# Fitting an antibody to a DUF3307 domain-containing protein

This site on a DUF3307 domain-containing protein from Actinomycetes posed a problem of mixed chemistry. Lysines, arginines and glutamates lay among alanines, prolines and isoleucines, across both helices and loops. A binder had to cover the nonpolar patches while leaving polar groups with either water or a bonding partner.

Target sequence: MVFEGFLAHLAGDFLIQSEWMASKKTQRWWPAIVHGLTYTLPFLFITQSPWALAVISGTHIVIDRYRLARYVVWLKNWIAPRGWNPPWAKCTATGYPPEKEPGFAIGLLIVADNTMHLVINSVALTCLV

Starting antibody Fv: VH: EVQLVQSGAEVKKPGASVKVSCKASGYYYYDNLYHWVRQAPGQGLEWMGRIDLDYDTTNYAQKFQGRVTMTRDTSISTAYMELSRLRSDDTAVYYCARYYYFYWGQGTLVTVSS VL: QSVLTQPPSVSEAPRQRVTISCSGSSSIIGKRDIHWYQQLPGKAPKLLIYYNNKRPAGVSDRFSGSKSGTSASLAISGLQSEDEADYYCAALDFERQTAVFGGGTKLTVL

Here is the predicted structure of the unmutated complex.
């Protein structure tokens, strides 16, 4: 179930997601909803639980629309020593401060975003099925 | 790949308006702030304002308040800067910039002459 | 004129070191982060230094920045003819997402 969820996530984000969805989902609700719903289609081979599927699709839609991974990245640095936990005003682009090279920061943010989805999906598939 | 592509050069008469576009490509994970800066010939960089495309909020430099309008079209990932009631001293290269001014467009020359 | 004051021009011989100053009030220089930009003739500005003293990837370590009190400095060591350009300092306000630019300094390599 967990491995199948991992494959379903990869299919939803990297095989099914169109360039239109990827580029617009953070700006408009309609691409975000279309992506979240189509992202969930591979999960139908894993479960029919309406609760698990609703959590998988709903969290994916909201996280992508508002780029919520930025907040998680920023919050994980919040517990750092003083001088290493810059204010949100400096971190709004990626959750990382601008001192971090932009291409690297975006790459780390993408990994963080995927990790959030995988964790949520795993909890949904183990706890709501 | 961070690229900002601006619209082409324009020639305008005094009193007209100009609308410069700035299109972002390939980055949906960056902030959605577009900053506009101009540079008159032989002069330095002058901040004009910025627009937040997520919340459609603007902050304009006082010098341009009432003459500048910054708008967006998120369906094509494009920001616009419109400057009205043009004068000869508005002749400049107009730049857009993003990500805390790390990335700049190529510039758009606007010439105001009679 | 400009809230940030730069010398209008500086010049120096090849392979030497030059320093470009950027002066302002303590409320701007002391409280804001300073960026430096290189502008080659006919080109858009290019970021050289961000957050007072940091270099983006791809920028030579010949470029360095510092800030102290009401002044910031860009230093260029090992001057080359391709360093001949205009250089601007900028003070960023992250709360409002605005910037103030210096008047610019023309560097001539003799």
């Amino acid at each position: 179930m967990v491995f199948e969820g991992f494959l379903a996530h990869l299919a939803g984000d990297f095989l099914i997601q169109s360039e239109w969805m990827a580029s617009k989902k953070t700006q408009r609700w309609w691409p975000a909803i279309v992506h979240g719903l189509t992202y969930t289609l591979p999960f139908l081979f894993i479960t029919q639980s309406p609760w698990a599927l609703a959590v998988i699709s709903g969290t994916h839609i909201v996280i992508d629309r508002y780029r919520l991974a930025r907040y998680v990245v920023w919050l994980k640095n919040w517990i750092a020593p003083r001088g290493w936990n810059p204010p949100w005003a400096k971190c709004t682009a990626t959750g990382y401060p601008p001192e971090k090279e932009p291409g690297f920061a975006i790459g780390l943010l993408i990994v963080a975003d995927n990790t959030m989805h995988l964790v949520i999906n795993s909890v949904a598939l183990t706890c709501l099925v | 790949e961070v690229q900002l592509v601006q619209s082409g050069a324009e020639v305008k008469k005094p009193g007209a308006s100009v609308k410069v576009s700035c299109k972002a490509s390939g980055y949906y994970y960056y902030d959605n702030l577009y900053h506009w800066v101009r540079q008159a010939p032989g002069q330095g960089l002058e901040w004009m304002g910025r627009i937040d495309l997520d919340y459609d909020t603007t902050n304009y430099a006082q010098k341009f308040q009432g003459r500048v309008t910054m708008t967006r079209d998120t369906s094509i990932s494009t920001a616009y800067m419109e400057l009205s009631r043009l004068r000869s001293d508005d002749t400049a290269v107009y730049y857009c910039a993003r990500y805390y001014y790390f990335y700049w467009g190529q510039g758009t020359l606007v010439t105001v002459s009679s | 004129q400009s809230v940030l004051t730069q010398p209008p021009s500086v010049s120096e011989a090849p392979r030497q070191r030059v320093t470009i100053s950027c002066s302002g009030s303590s409320s701007i220089i002391g409280k804001r982060d300073i960026h430096w930009y290189q502008q080659l003739p006919g080109k858009a500005p290019k970021l050289l230094i961000y957050y007072n003293n940091k270099r983006p990837a791809g920028v030579s370590d010949r470029f360095s920045g510092s800030k102290s009190g009401t002044s910031a400095s860009l230093a260029i060591s090992g001057l080359q003819s391709e360093d001949e350009a205009d250089y601007y300092c900028a003070a960023l306000d992250f709360e409002r997402q605005t910037a103030v630019f210096g008047g610019g300094t023309k560097l001539t390599v003799l």

All structures and changes in binding were predicted by computation, and none was confirmed by measurement. Numbering is sequential along each chain. Binder residues carry the label VH or VL, and unlabelled residues belong to the target. Each variant was made from, and compared with, the best design so far, called the working design.

## 1. VH Tyr99 to Asn and VH Phe102 to Pro

This variant ranked lower than the start, which remained the working design. In CDR-H3, VH Tyr99 had rested against Ala93 and Pro102, and VH Phe102 against Pro98 and Pro102. Aromatic faces suit proline rings, so losing both may have been costly, but the variant could not be placed reliably on the target.

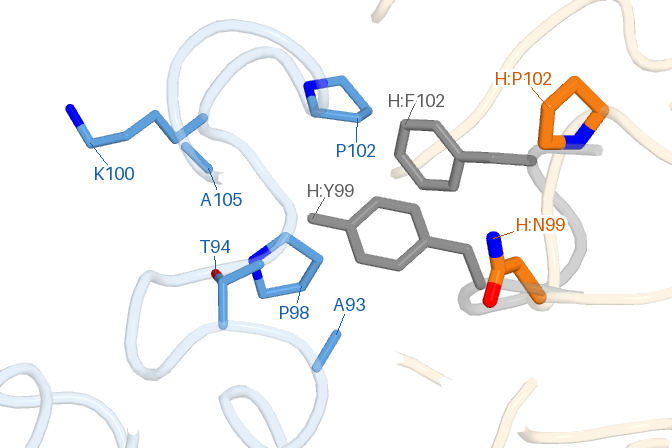
VH Tyr99 to Asn and VH Phe102 to Pro near Ala93, Pro98 and Pro102, with old side chains gray, new ones orange and target residues blue. Here and below, any dashes link polar atoms that lie close in one sampled model; the text follows the consensus of the predictions, so the two can differ.

## 2. VL Phe94 to Tyr

The edit scored above the start and was carried forward. The CDR-L3 phenylalanine had lain against Lys90, and tyrosine kept that contact while also reaching Pro98. Elsewhere, VH Tyr29 gained a hydrogen bond to Lys25, and VH Tyr100 lost one to the Ala93 backbone. The added hydroxyl probably extended the side chain's reach while suiting its partly polar surroundings.

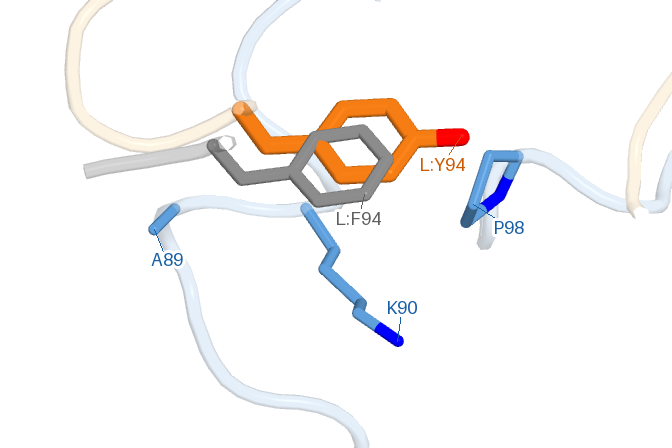
VL Phe94 to Tyr, with Ala89, Lys90 and Pro98.

## 3. VH Tyr28 to Met and VH Tyr55 to Ile

The pair was inferior by the score and was dropped. In the working design, VH Tyr28 of CDR-H1 hydrogen-bonded to Glu19 and leaned on Glu19 and Ser23, while VH Tyr55 of CDR-H2 only grazed Tyr71 and Trp88. Neither replacement held a contact. VH Tyr29 also lost Lys25, Ile106 and Ile110, suggesting that the disturbance spread along CDR-H1.

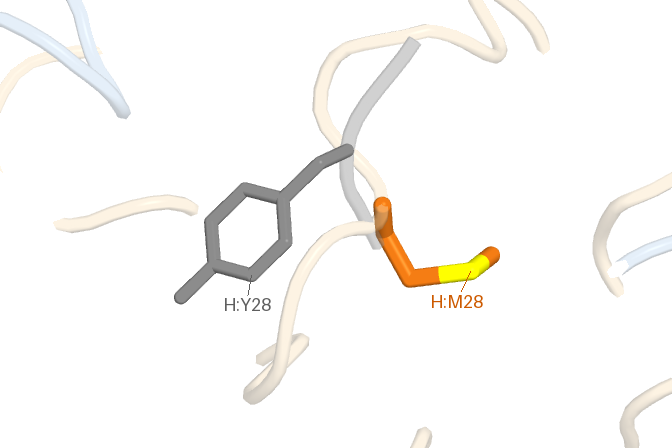
VH Tyr28 to Met, with the old binder laid onto the new pose and no target residue close enough to draw.

## 4. VL Lys31 to Asp and VL Tyr94 to Asp

This variant ranked far lower and was discarded. VL Lys31 in CDR-L1 had made no lasting contact, whereas VL Tyr94 had covered Lys90 and Pro98. No dependable pose emerged. A short carboxylate probably could not replace the ring's packing, even near a lysine, though the charge reversal in CDR-L1 may also have contributed.

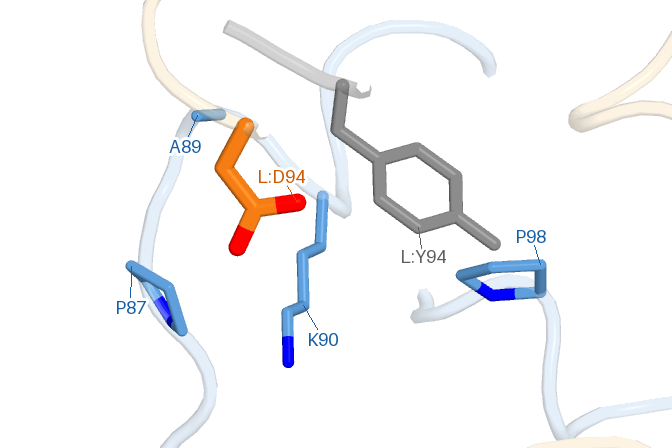
VL Tyr94 to Asp, with Pro87, Ala89, Lys90 and Pro98.

## 5. VH Tyr28 to Phe

Phenylalanine scored below the working design and was not kept. Lacking the hydroxyl, it could not hydrogen-bond to Glu19, and the packing against Glu19 and Ser23 disappeared too. New hydrogen bonds elsewhere, to Lys24, Ala89 and Lys90, evidently did not compensate. In this arrangement of the loop, the hydroxyl seemed to hold the ring against the target.

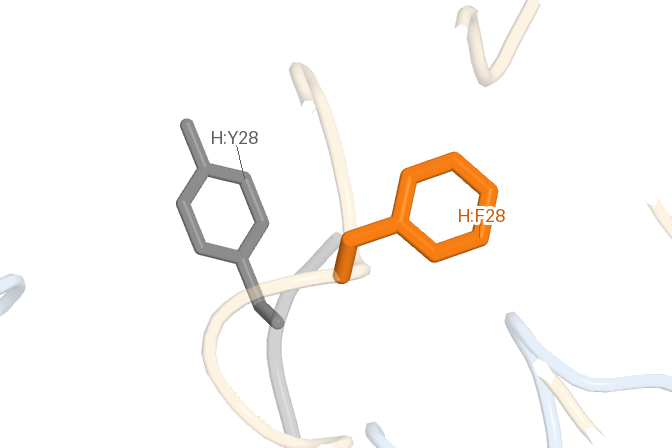
VH Tyr28 to Phe, with the old binder laid onto the new pose and no target residue within drawing range.

## 6. VH Leu53 to Phe

The variant ranked lower, leaving the working design unchanged. Neither side chain at this CDR-H2 position touched the target consistently, so direct contacts did not explain the result. The bulkier ring may have acted indirectly, since VH Tyr28 and VH Tyr29 lost their hydrogen bonds to Glu19 and Lys25, and VL Tyr51 left Pro98.

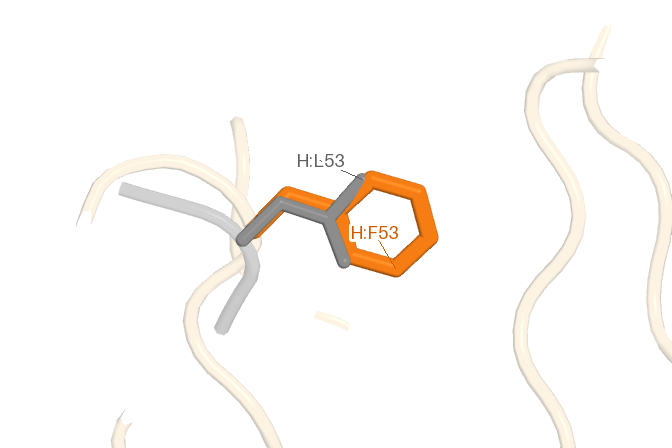
VH Leu53 to Phe, with no target residue near enough to show.

## 7. VH Tyr30 to Asp and VH Tyr99 to Phe

By the score this pair was inferior, and it was set aside. VH Asp30 kept the backbone hydrogen bond to Arg67 but lost the tyrosine's packing against Ile106. VH Phe99 no longer held Ala93 or Pro102. A charge near nonpolar Ile106, the missing hydroxyl in CDR-H3, or both could have been responsible.

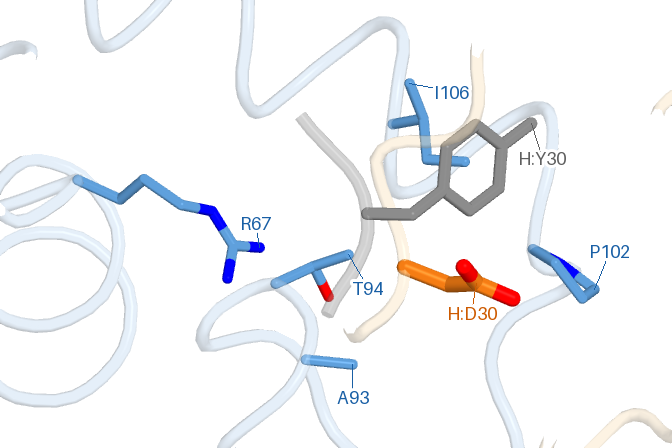
VH Tyr30 to Asp, with Arg67, Ala93, Pro102 and Ile106.

## 8. VH Asp56 to Gly and VL Tyr94 to His

These edits scored far below the working design and were abandoned. VH Asp56 in CDR-H2 had no regular target partner, while VL Tyr94 had met Lys90 and Pro98. The variant's placement was too uncertain to reveal new contacts. The smaller, more polar histidine may have packed poorly, or glycine may have loosened its loop.

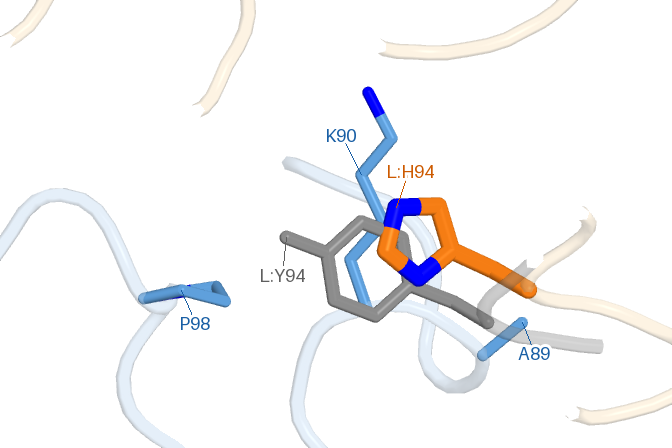
VL Tyr94 to His, with Ala89, Lys90 and Pro98.

## 9. VH Tyr29 to Leu and VH Asn32 to Trp

This combination ranked lower and was not adopted. VH Tyr29 had hydrogen-bonded to Lys25 and, through its backbone, to Arg67, while lying against Ile106 and Ile110. Leucine retained none of this. VH Trp32 settled against Gln27, which the asparagine had only brushed. The pose shifted, and new CDR-H3 contacts apparently did not make up for the lost CDR-H1 anchor.

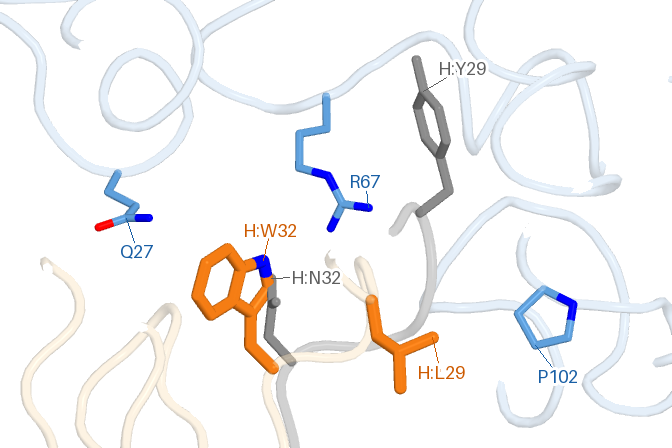
VH Tyr29 to Leu and VH Asn32 to Trp near Gln27, Arg67 and Pro102, with the old binder laid onto the new pose.

## 10. VH Tyr30 to Gly and VH Asp54 to Ser

The variant was superior by the score and became the working design. VH Gly30 gave up Ile106 but kept the backbone hydrogen bond to Arg67, which required no side chain. In CDR-H2, VH Ser54 traded a salt bridge with Arg67 for hydrogen bonds to the Thr26 backbone and, through its own backbone, to Arg65.

CDR-H1 contacts changed as well. VH Tyr27 gained Ala22, VH Tyr29 gained Leu109, and VH Asn32 bonded to Thr26, while the bonds to Glu19 and Lys25 were lost. The smaller residues may have let both loops seat differently, although this variant could not separate their effects.

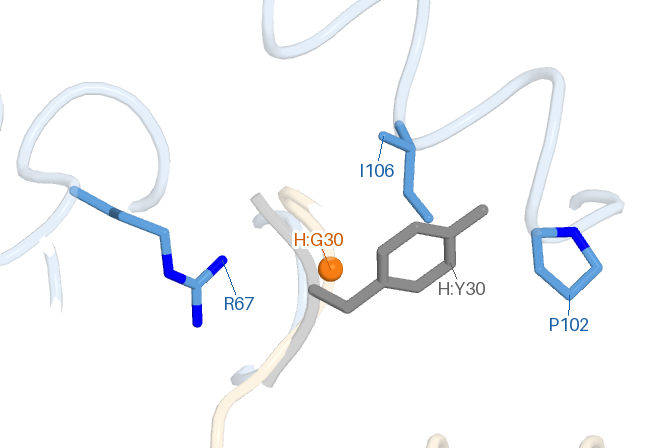
VH Tyr30 to Gly, with Arg67, Pro102 and Ile106.

## 11. VH Tyr99 to Trp and VL Glu95 to Met

The pair ranked far lower, so the working design stood. VH Tyr99 had fitted among Ala93, Thr94, Pro102 and Ile106, and VL Glu95 in CDR-L3 had touched Ala89. No trustworthy pose was obtained. Tryptophan may have been too large for that space, but an effect of losing the glutamate could not be excluded.

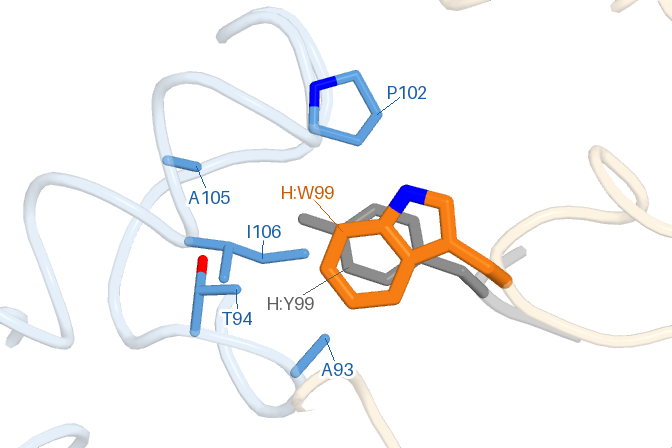
VH Tyr99 to Trp, with Ala93, Thr94, Pro102 and Ile106.

## 12. VH Tyr28 to Phe and VL Gly30 to Glu

Together these scored above the working design, and both were kept. Since variant 10, VH Tyr28 had left Glu19 for Ile106, and phenylalanine preserved that nonpolar contact. The hydroxyl that seemed useful in variant 5 had probably become dispensable. VL Glu30 in CDR-L1, like the glycine, found no stable partner. VH Ser54 gained another hydrogen bond to Arg65, and VH Tyr99 lost Ile106. Neither edit could be credited alone.

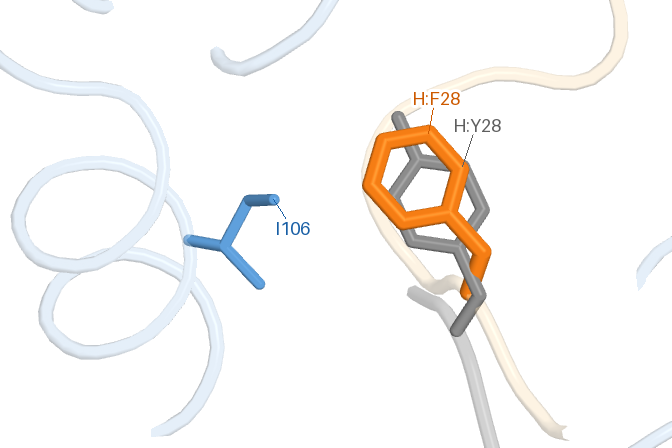
VH Tyr28 to Phe, with Ile106.

## 13. VH Phe102 to Asp and VH Tyr103 to Arg

This variant was far inferior by the score and was discarded. In CDR-H3, VH Phe102 had pressed against Pro102, which VH Tyr103 only skimmed. The new pose was unreliable, but charged side chains were plausibly poor substitutes for rings beside a nonpolar proline.

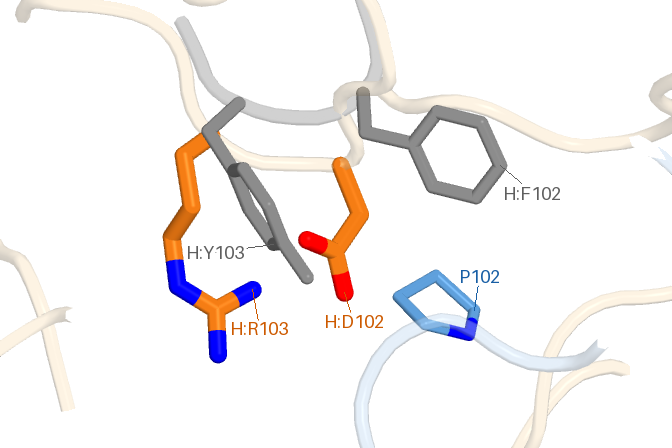
VH Phe102 to Asp and VH Tyr103 to Arg near Pro102, with the variant laid onto the earlier design's pose.

## 14. VH Ser54 to Asp

Restoring aspartate ranked lower, so serine stayed. The salt bridge with Arg67 returned, but the hydrogen bonds to Thr26 and Arg65 vanished. VH Asn32 also lost Thr26, and VH Leu53 lost Gln27. Even relief of a like-charge approach between VH Arg72 and Arg65 did not offset this. The single edit isolated serine's advantage in this background, probably as part of a hydrogen-bond network worth more than the ion pair.

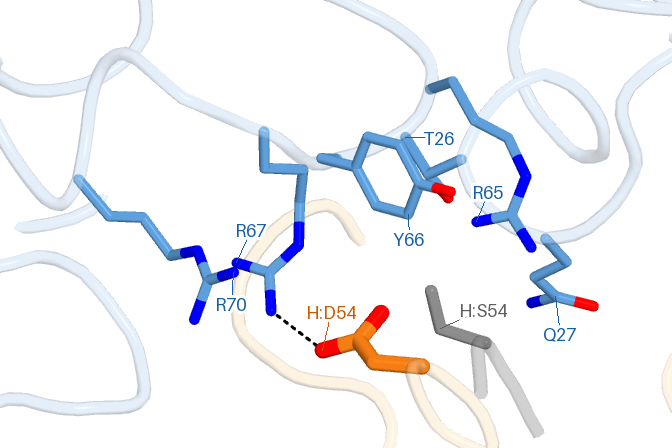
VH Ser54 to Asp, with Thr26, Gln27, Arg65 and Arg67.

## The resulting design and its lessons

Variant 12 was the best overall, ranking far higher than the start, with a confidently predicted interface. It carried VH Tyr28 to Phe, VH Tyr30 to Gly, VH Asp54 to Ser, VL Gly30 to Glu and VL Phe94 to Tyr.

Final sequence: VH: EVQLVQSGAEVKKPGASVKVSCKASGYFYGDNLYHWVRQAPGQGLEWMGRIDLSYDTTNYAQKFQGRVTMTRDTSISTAYMELSRLRSDDTAVYYCARYYYFYWGQGTLVTVSS VL: QSVLTQPPSVSEAPRQRVTISCSGSSSIIEKRDIHWYQQLPGKAPKLLIYYNNKRPAGVSDRFSGSKSGTSASLAISGLQSEDEADYYCAALDYERQTAVFGGGTKLTVL

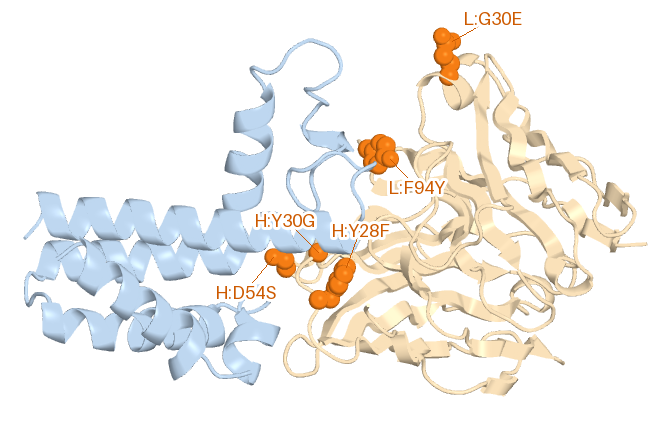
The final complex, with the target pale blue, the binder pale orange and side chains that differ from the start as orange spheres.

The predictions favored aromatic side chains on the target's nonpolar surfaces: VH Tyr29 against Ile106, Leu109 and Ile110, VH Tyr99 and VH Phe102 around Pro102, and VL Tyr94 against Lys90 and Pro98. They favored a small, neutral hydrogen-bonding residue at VH 54, facing Thr26 and Arg65. Glycine sufficed at VH 30, where the backbone bound Arg67, and phenylalanine suited VH 28 once that position faced Ile106. VH Tyr100 and VL Asp33 supplied polar contacts to Lys90 but were never varied.

The predictions disfavored phenylalanine at VH 53 and aspartate at VH 54, despite the latter's salt bridge. They also argued against replacing VH Tyr29, VH Tyr99, VH Phe102 or VL Tyr94, although all of those replacements came paired with another edit.